Client: An arginine lies among the aromatic side chains on the strands of my target, a DUF3168 domain-containing protein from the Brucella/Ochrobactrum group. My binder is a nanobody.

Target sequence: MASLSNSLQVAVYNRLLAFTPLTDIVGSGVYDMSTLEAAYPYVTLGDEYNFQDDVTCKKSYRVYFQVDGWSDHRGYKEVKEIAQAVNDALHEYPLDVAGYRLISLSRIKTEYIRQPDGILSHSVSDFLAYIEAL

Starting nanobody: QVQLVESGGGLVQAGGSLRLSCAASGSVSRILDAGWYRQAPGKQREVVATSTAGGITDYADSVKGRFTISRDNDKNTVDLQMNNLKPEDTADYYCRADILGEDRSVAEYWGQGTQVTVSS

Backbone model:
């Protein structure tokens, strides 16, 4: 039985891989966790926080999740392009979340982080999904 | 450590106004989804107003047109302006917020509550 978390992750993963402006940058490099041998640039699906609405009888959820961009290009240009493509792919997009009804999906915040070595660039985009069980 | 602190409650005459404030303090990067809830004696807690991280607000039917939720992301506050108060608005009012911490984790918090009493 697919959980909300698994169904949402699959939907996000499939959407990102289907979004040409992103895949023109990262190719098939969309992963559900960092791998030791992932080639830059790439995107990872990060932490997820799931809350059930406890004041209604309906099974509805607020799901916060992160999508990270990674680039070894000097400067922030490539990682900003990755983050923009991720936002364009997901913001207000009607994901097909198996077993659930997506009410809304929006980007909350994007941050850019330079790694200590000064070579790697990292973006963290936070999203909020409102979801109901079917 | 994050804490939500409500203020602004008290005794008011029917038809009057109050402004409740909920301040998030501690290791707070941003208030995400937040809302005001209330519980009258002997009744279940009910939603009064909500504000999503994306800026969408929603209200219980019983307060539409009288109450306004607003937020200040720079001050990490979520306020409830309550106008044209009625005796049935008498309740303990609670702030709830999903908080993005400075460590980028997300957790839900509730405030301690503030009492609103509306006299006829």
């Amino acid at each position: 039985m697919a959980s909300l978390s698994n169904s949402l992750q699959v939907a996000v993963y499939n959407r990102l891989l289907a979004f040409t402006p992103l895949t023109d940058i990262v190719g098939s490099g969309v992963y559900d966790m960092s791998t030791l041998e992932a080639a830059y640039p790439y995107v990872t699906l990060g932490d997820e926080y799931n809350f059930q609405d406890d004041v209604t009888c309906k099974k509805s959820y607020r799901v916060y999740f992160q999508v990270d961009g990674w680039s070894d290009h000097r400067g922030y240009k490539e990682v900003k392009e990755i983050a923009q493509a991720v936002n364009d792919a997901l913001h207000e997009y009607p994901l097909d979340v198996a077993g659930y009804r997506l009410i809304s999906l929006s980007r909350i915040k994007t941050e850019y982080i330079r790694q200590p070595d000064g070579i790697l660039s990292h973006s963290v985009s936070d999203f909020l999904a409102y979801i109901e069980a079917l | 450590q994050v804490q939500l602190v409500e203020s602004g409650g008290g005794l008011v005459q029917a038809g009057g106004s109050l402004r409740l404030s909920c301040a998030a303090s501690g290791s707070v990067s941003r208030i995400l989804d937040a809302g005001w809830y209330r519980q009258a004696p002997g009744k279940q807690r009910e939603v009064v107003a909500t504000s999503t991280a994306g800026g969408i607000t929603d209200y219980a039917d019983s307060v539409k047109g009288r109450f306004t939720i607003s937020r200040d992301n720079d001050k990490n506050t979520v306020d409830l302006q309550m106008n044209n108060l009625k005796p049935e608005d008498t309740a303990d009012y609670y702030c709830r917020a999903d908080i993005l911490g400075e460590d980028r984790s997300v957790a839900e918090y509730w405030g301690q509550g503030t009492q609103v009493t509306v006299s006829s």

Consultant: That is the target's Arg62, numbering sequentially along each chain rather than by an antibody scheme. It forms salt bridges with the binder's Asp98 and Glu108, while the binder's Val106 rests against target Tyr49, Phe51 and Tyr64. All structures and outcomes here are computational predictions, with nothing measured in an assay.

Client: What does Gly54 to Arg, in the binder's CDR2, do?

Consultant: It is predicted to be tolerated, with no gain. Glycine has no steady contact, while arginine lies against target Ile108 and hydrogen bonds to the backbone of Arg107. These additions leave the ranking about level, so the starting design remains the incumbent, our best so far.

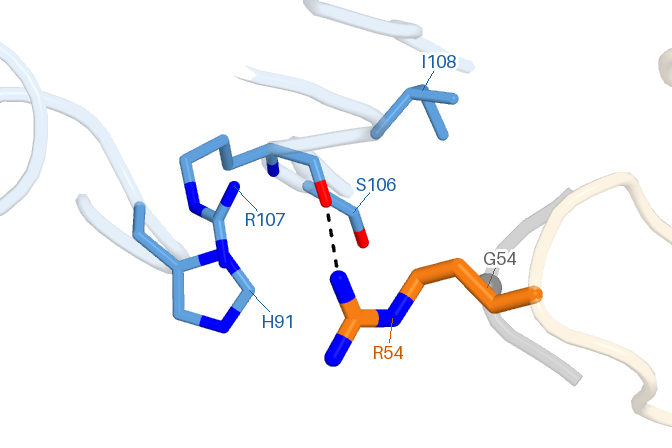
Gly54 to Arg near target His91, Ser106, Arg107 and Ile108, with the old side chain gray, the new one orange and target residues blue. Throughout, dashed lines are the polar contacts of just the one model drawn; the description keeps to bonds found in a majority of the models.

Client: And Ala107 to Glu in CDR3?

Consultant: That variant is inferior by the score. Alanine only grazes target Phe51, and with glutamate the complex cannot be placed reliably. A charge may be unwelcome beside that ring.

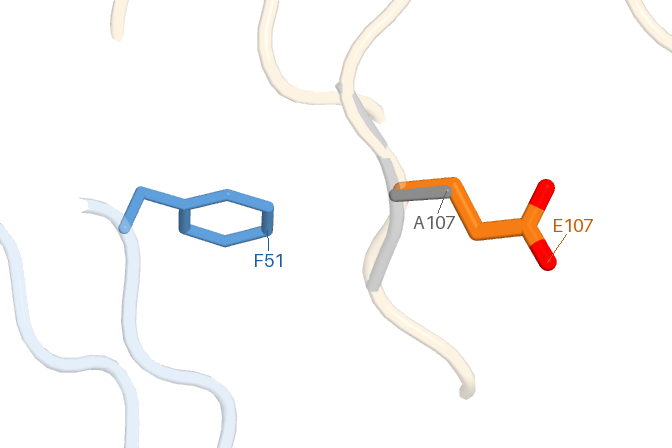
Ala107 to Glu beside target Phe51.

Client: How about Arg104 to Leu, also in CDR3?

Consultant: Expect a weaker binder. Arginine leans on target Val124, which might seem to suit leucine, yet no dependable pose emerges. Arginine's reach or charge probably matters.

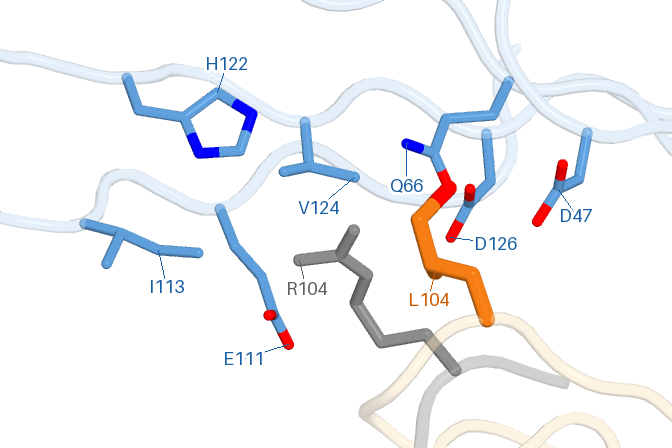
Arg104 to Leu with target residues including Gln66, Glu111, Val124 and Asp126.

Client: What about Val106 to Ala in the same loop?

Consultant: The replacement is predicted to be damaging. Valine nestles against target Tyr49, Phe51 and Tyr64, whereas the alanine variant's placement is uncertain. A methyl group is probably too small to fill that aromatic patch.

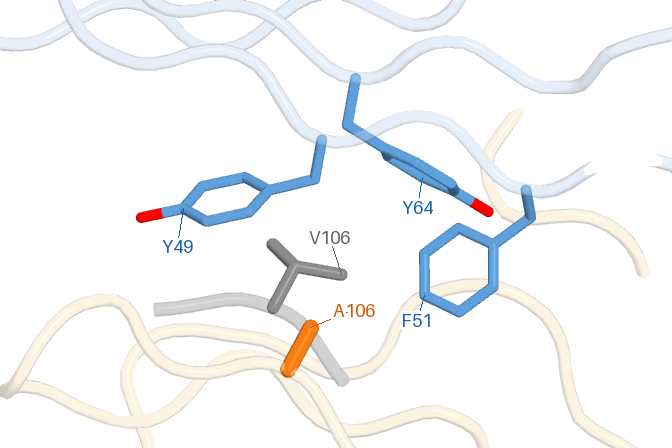
Val106 to Ala against target Tyr49, Phe51 and Tyr64.

Client: And Val106 to Trp?

Consultant: It is also inferior by the score. Valine's fit against the rings gives way to an unresolved pose, perhaps because the indole is too bulky. The starting design is still the incumbent.

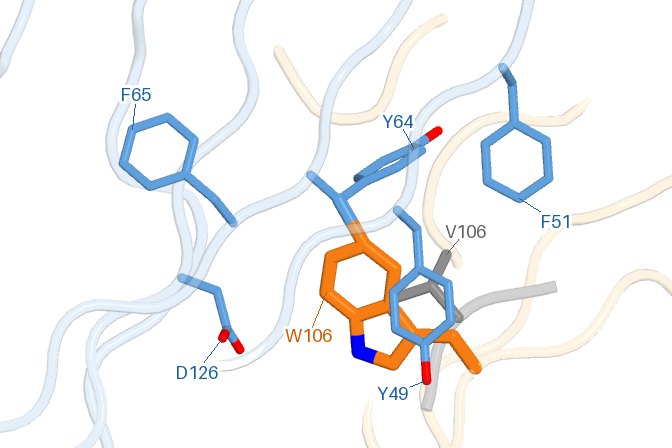
Val106 to Trp with target residues including Tyr49, Phe51 and Tyr64.

Client: What happens with Leu100 to Arg in CDR3?

Consultant: This is expected to be a much stronger binder, and it becomes the incumbent. Leucine merely brushes target Lys109 and Asp126, while arginine forms a salt bridge with Asp126, a likely source of the gain. The binder's Arg104 also trades its packing on Val124 for a hydrogen bond to Gln66. Meanwhile, the binder's Arg30 loses its hydrogen bond to the backbone of target Ile108 and sits near the similarly charged Lys109.

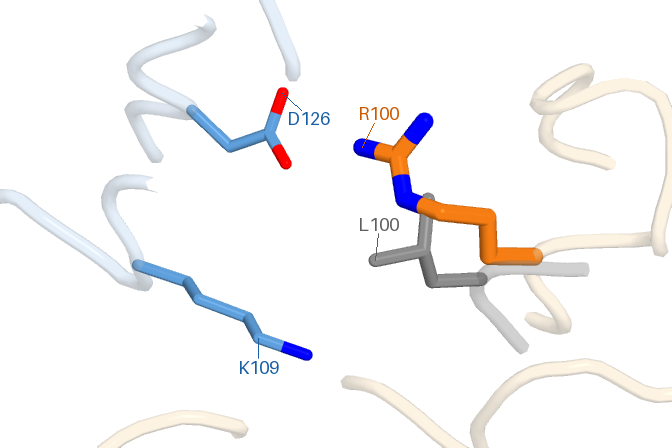
Leu100 to Arg near target Lys109 and Asp126.

Client: On that incumbent, what about Arg104 to Lys?

Consultant: Predicted binding weakens, so arginine stays. Here it hydrogen bonds to target Gln66 and pairs with Asp126, whereas lysine pairs with Glu111 instead. Charge alone seems insufficient, perhaps because arginine's broad guanidinium group can bridge partners that lysine's amine cannot.

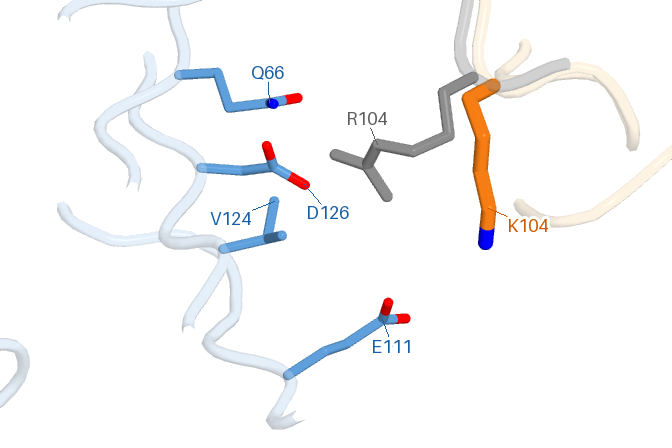
Arg104 to Lys among target Gln66, Glu111, Val124 and Asp126.

Client: Suppose Arg30 to Ser in CDR1 comes together with Gly54 to Arg?

Consultant: The pair is superior by the score and is carried forward. Ser30 has no steady contact, but the positive charge near target Lys109 is gone. Arg54 reaches where glycine did not, lying against target Ser106 and hydrogen bonding to the Arg107 backbone. The binder's Arg104 also gains a salt bridge with Glu111. Relief of repulsion is plausible, but Arg54's earlier neutral result comes from a different background, so neither replacement can take the credit alone.

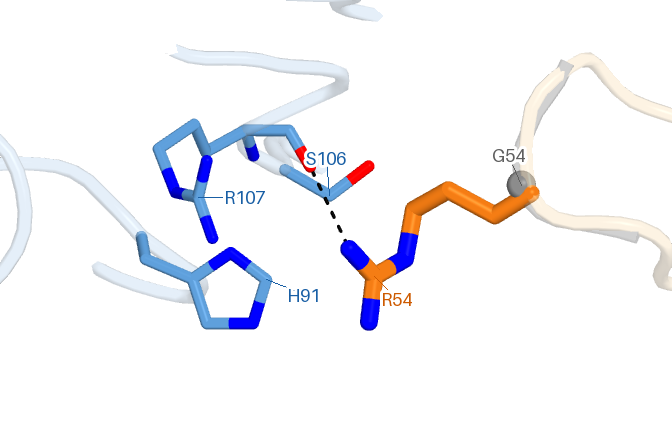
Gly54 to Arg near target His91, Ser106 and Arg107.

Client: How does Asp33 to Val in CDR1 fare?

Consultant: It is predicted to be damaging. Aspartate sits against target Arg62 and Tyr130 and hydrogen bonds to Tyr130. Valine keeps the Arg62 contact and a backbone hydrogen bond to Tyr64, but loses Tyr130, presumably for want of a polar group. The binder's framework Tyr37 also comes away from target Val55, and its Ala53 from Ile108.

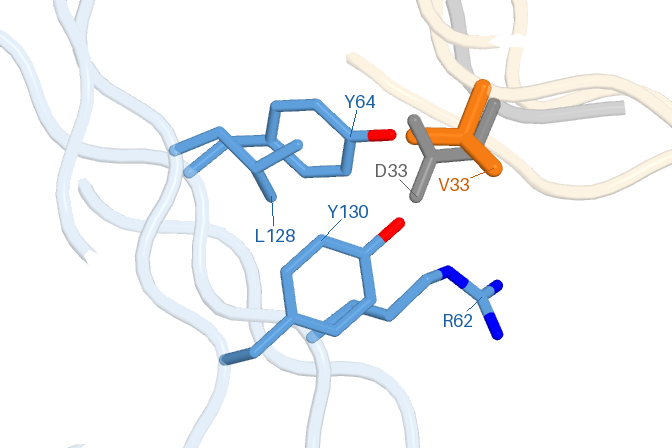
Asp33 to Val among target Arg62, Tyr64, Leu128 and Tyr130.

Client: And Leu32 to Ile in CDR1, with Arg104 to Met?

Consultant: That variant is far inferior by the score, with no trustworthy pose. In the incumbent, Leu32 rests on target Tyr64 and Arg104 pairs with Glu111 and Asp126. Methionine cannot form those salt bridges, which fits the other results at 104, but isoleucine's different branching could also contribute.

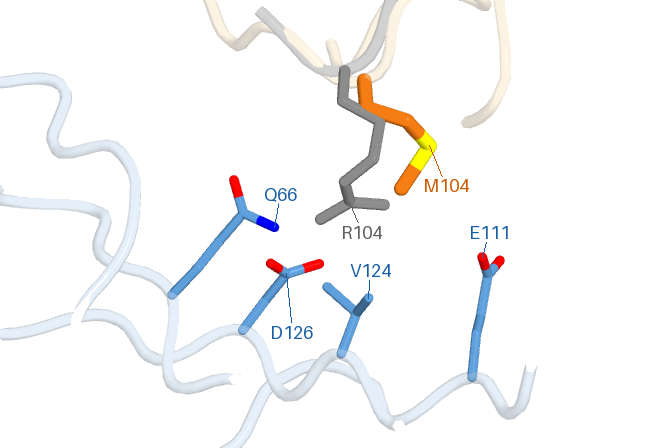
Arg104 to Met among target Gln66, Glu111, Val124 and Asp126.

Client: What of Ala53 to Val in CDR2, with Val106 to Leu?

Consultant: Together they are predicted to be tolerated, and the incumbent stands. Val53 touches target Ile108 as alanine does, and Leu106 keeps valine's contacts with Tyr49, Phe51 and Tyr64, although the binder's Ser105 slips off Tyr49. With the alanine and tryptophan results, this suggests that 106 suits a medium aliphatic side chain.

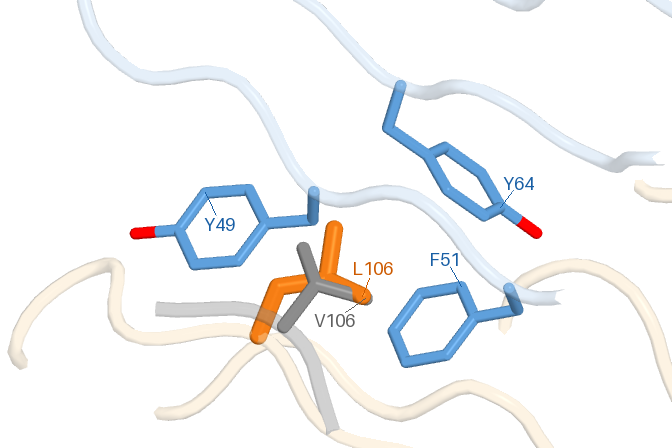
Val106 to Leu against target Tyr49, Phe51 and Tyr64.

Client: What about Arg100 to Thr with Ser105 to Asp, both in CDR3?

Consultant: A much weaker binder is expected. Threonine gives up the salt bridge to target Asp126 and finds no steady partner, while the binder's Arg104 ends up near the positive Lys109. Asp105 keeps serine's packing on target Tyr49 and adds a hydrogen bond to it. Losing Arg100 is the likelier cause, given the gain on introducing it, but this pair cannot separate the effects.

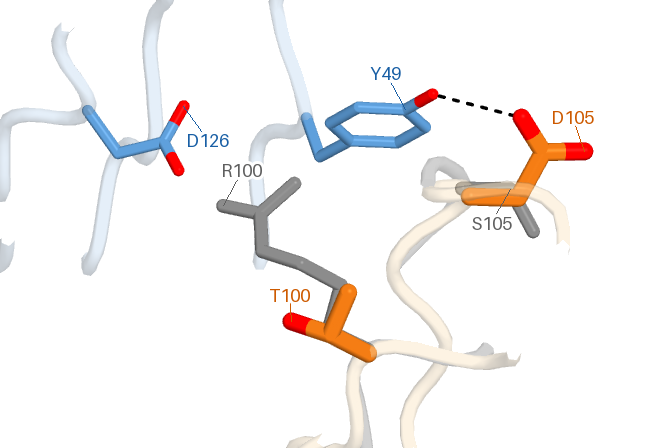
Ser105 to Asp and Arg100 to Thr with target Tyr49 and Asp126.

Client: And Ser105 to Ala by itself?

Consultant: It is about equal by the score, so serine stays. Both side chains lie against target Tyr49, suggesting that the hydroxyl adds little.

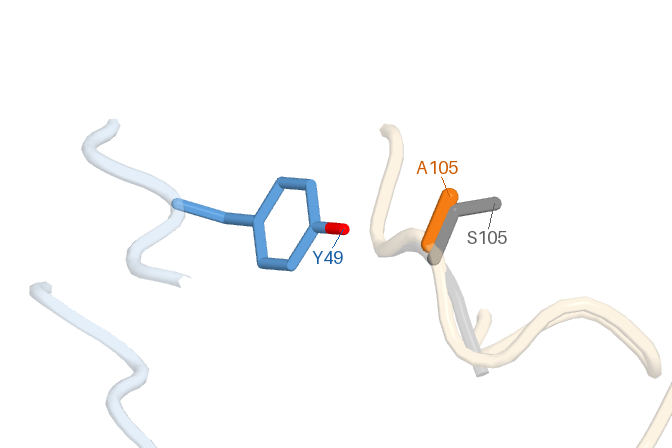
Ser105 to Ala beside target Tyr49.

Client: What does Asp33 to Ala do?

Consultant: The prediction is for weaker binding. Alanine retains the backbone hydrogen bond to target Tyr64 but loses aspartate's contacts with Arg62 and Tyr130. The binder's Thr52 now meets Tyr130 and its Arg54 meets His91, apparently without compensating. Both valine and alanine lack the Tyr130 hydrogen bond, which points to a role for the carboxylate.

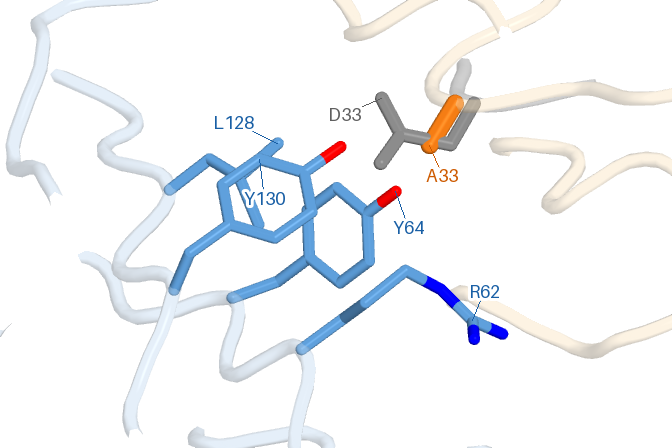
Asp33 to Ala among target Arg62, Tyr64, Leu128 and Tyr130.

Client: And Arg96 to His in CDR3?

Consultant: This is predicted to be advantageous, and it becomes the incumbent. Arg96 holds a positive charge close to target Arg62, whereas the shorter, mostly neutral histidine makes only glancing contact. The gain probably comes from easing that repulsion.

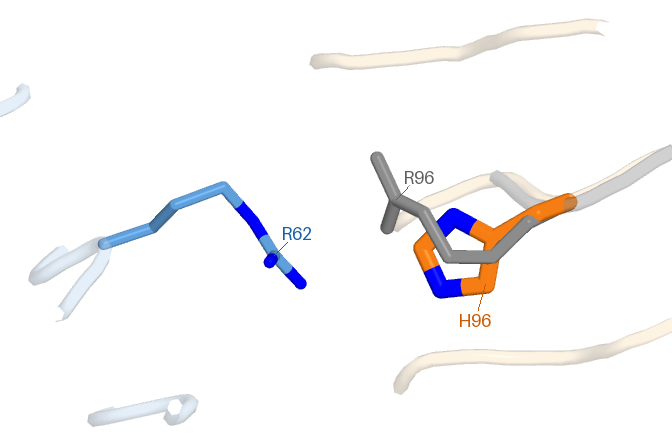
Arg96 to His beside target Arg62.

Client: Which design is best overall?

Consultant: The one carrying Arg30 to Ser, Gly54 to Arg, Arg96 to His and Leu100 to Arg. It is far superior to the start by the score, and its interface is modelled with confidence.

Final nanobody: QVQLVESGGGLVQAGGSLRLSCAASGSVSSILDAGWYRQAPGKQREVVATSTARGITDYADSVKGRFTISRDNDKNTVDLQMNNLKPEDTADYYCHADIRGEDRSVAEYWGQGTQVTVSS

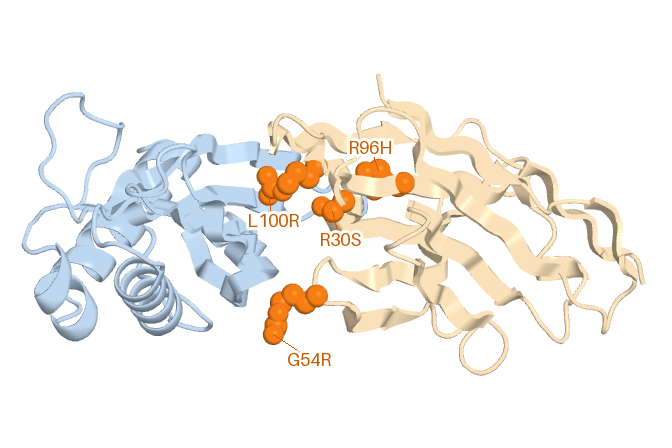
The final complex, with the target pale blue, the binder pale orange and side chains that differ from the start as orange spheres.

Client: So what does this target want from a binder?

Consultant: The predictions favor matching charges around an aromatic patch. Arginines at binder positions 100 and 104 serve target Asp126, with Arg104 also reaching Glu111 and Gln66. Target Arg62 pairs with the binder's Asp98 and Glu108, neither of which is varied here, and binder position 33 favors aspartate for its bond to Tyr130. Position 106 suits valine, or probably leucine, against target Tyr49, Phe51 and Tyr64, while serine or alanine will do at 105. The binder's Leu32, Tyr37, Ala53 and Arg54 supply further packing.

The predictions argue against arginine at binder position 96, near target Arg62, and less certainly at 30, near Lys109. They also disfavor glutamate at 107, very small or very bulky side chains at 106, nonpolar replacements at 33, and giving up Arg104, even for lysine.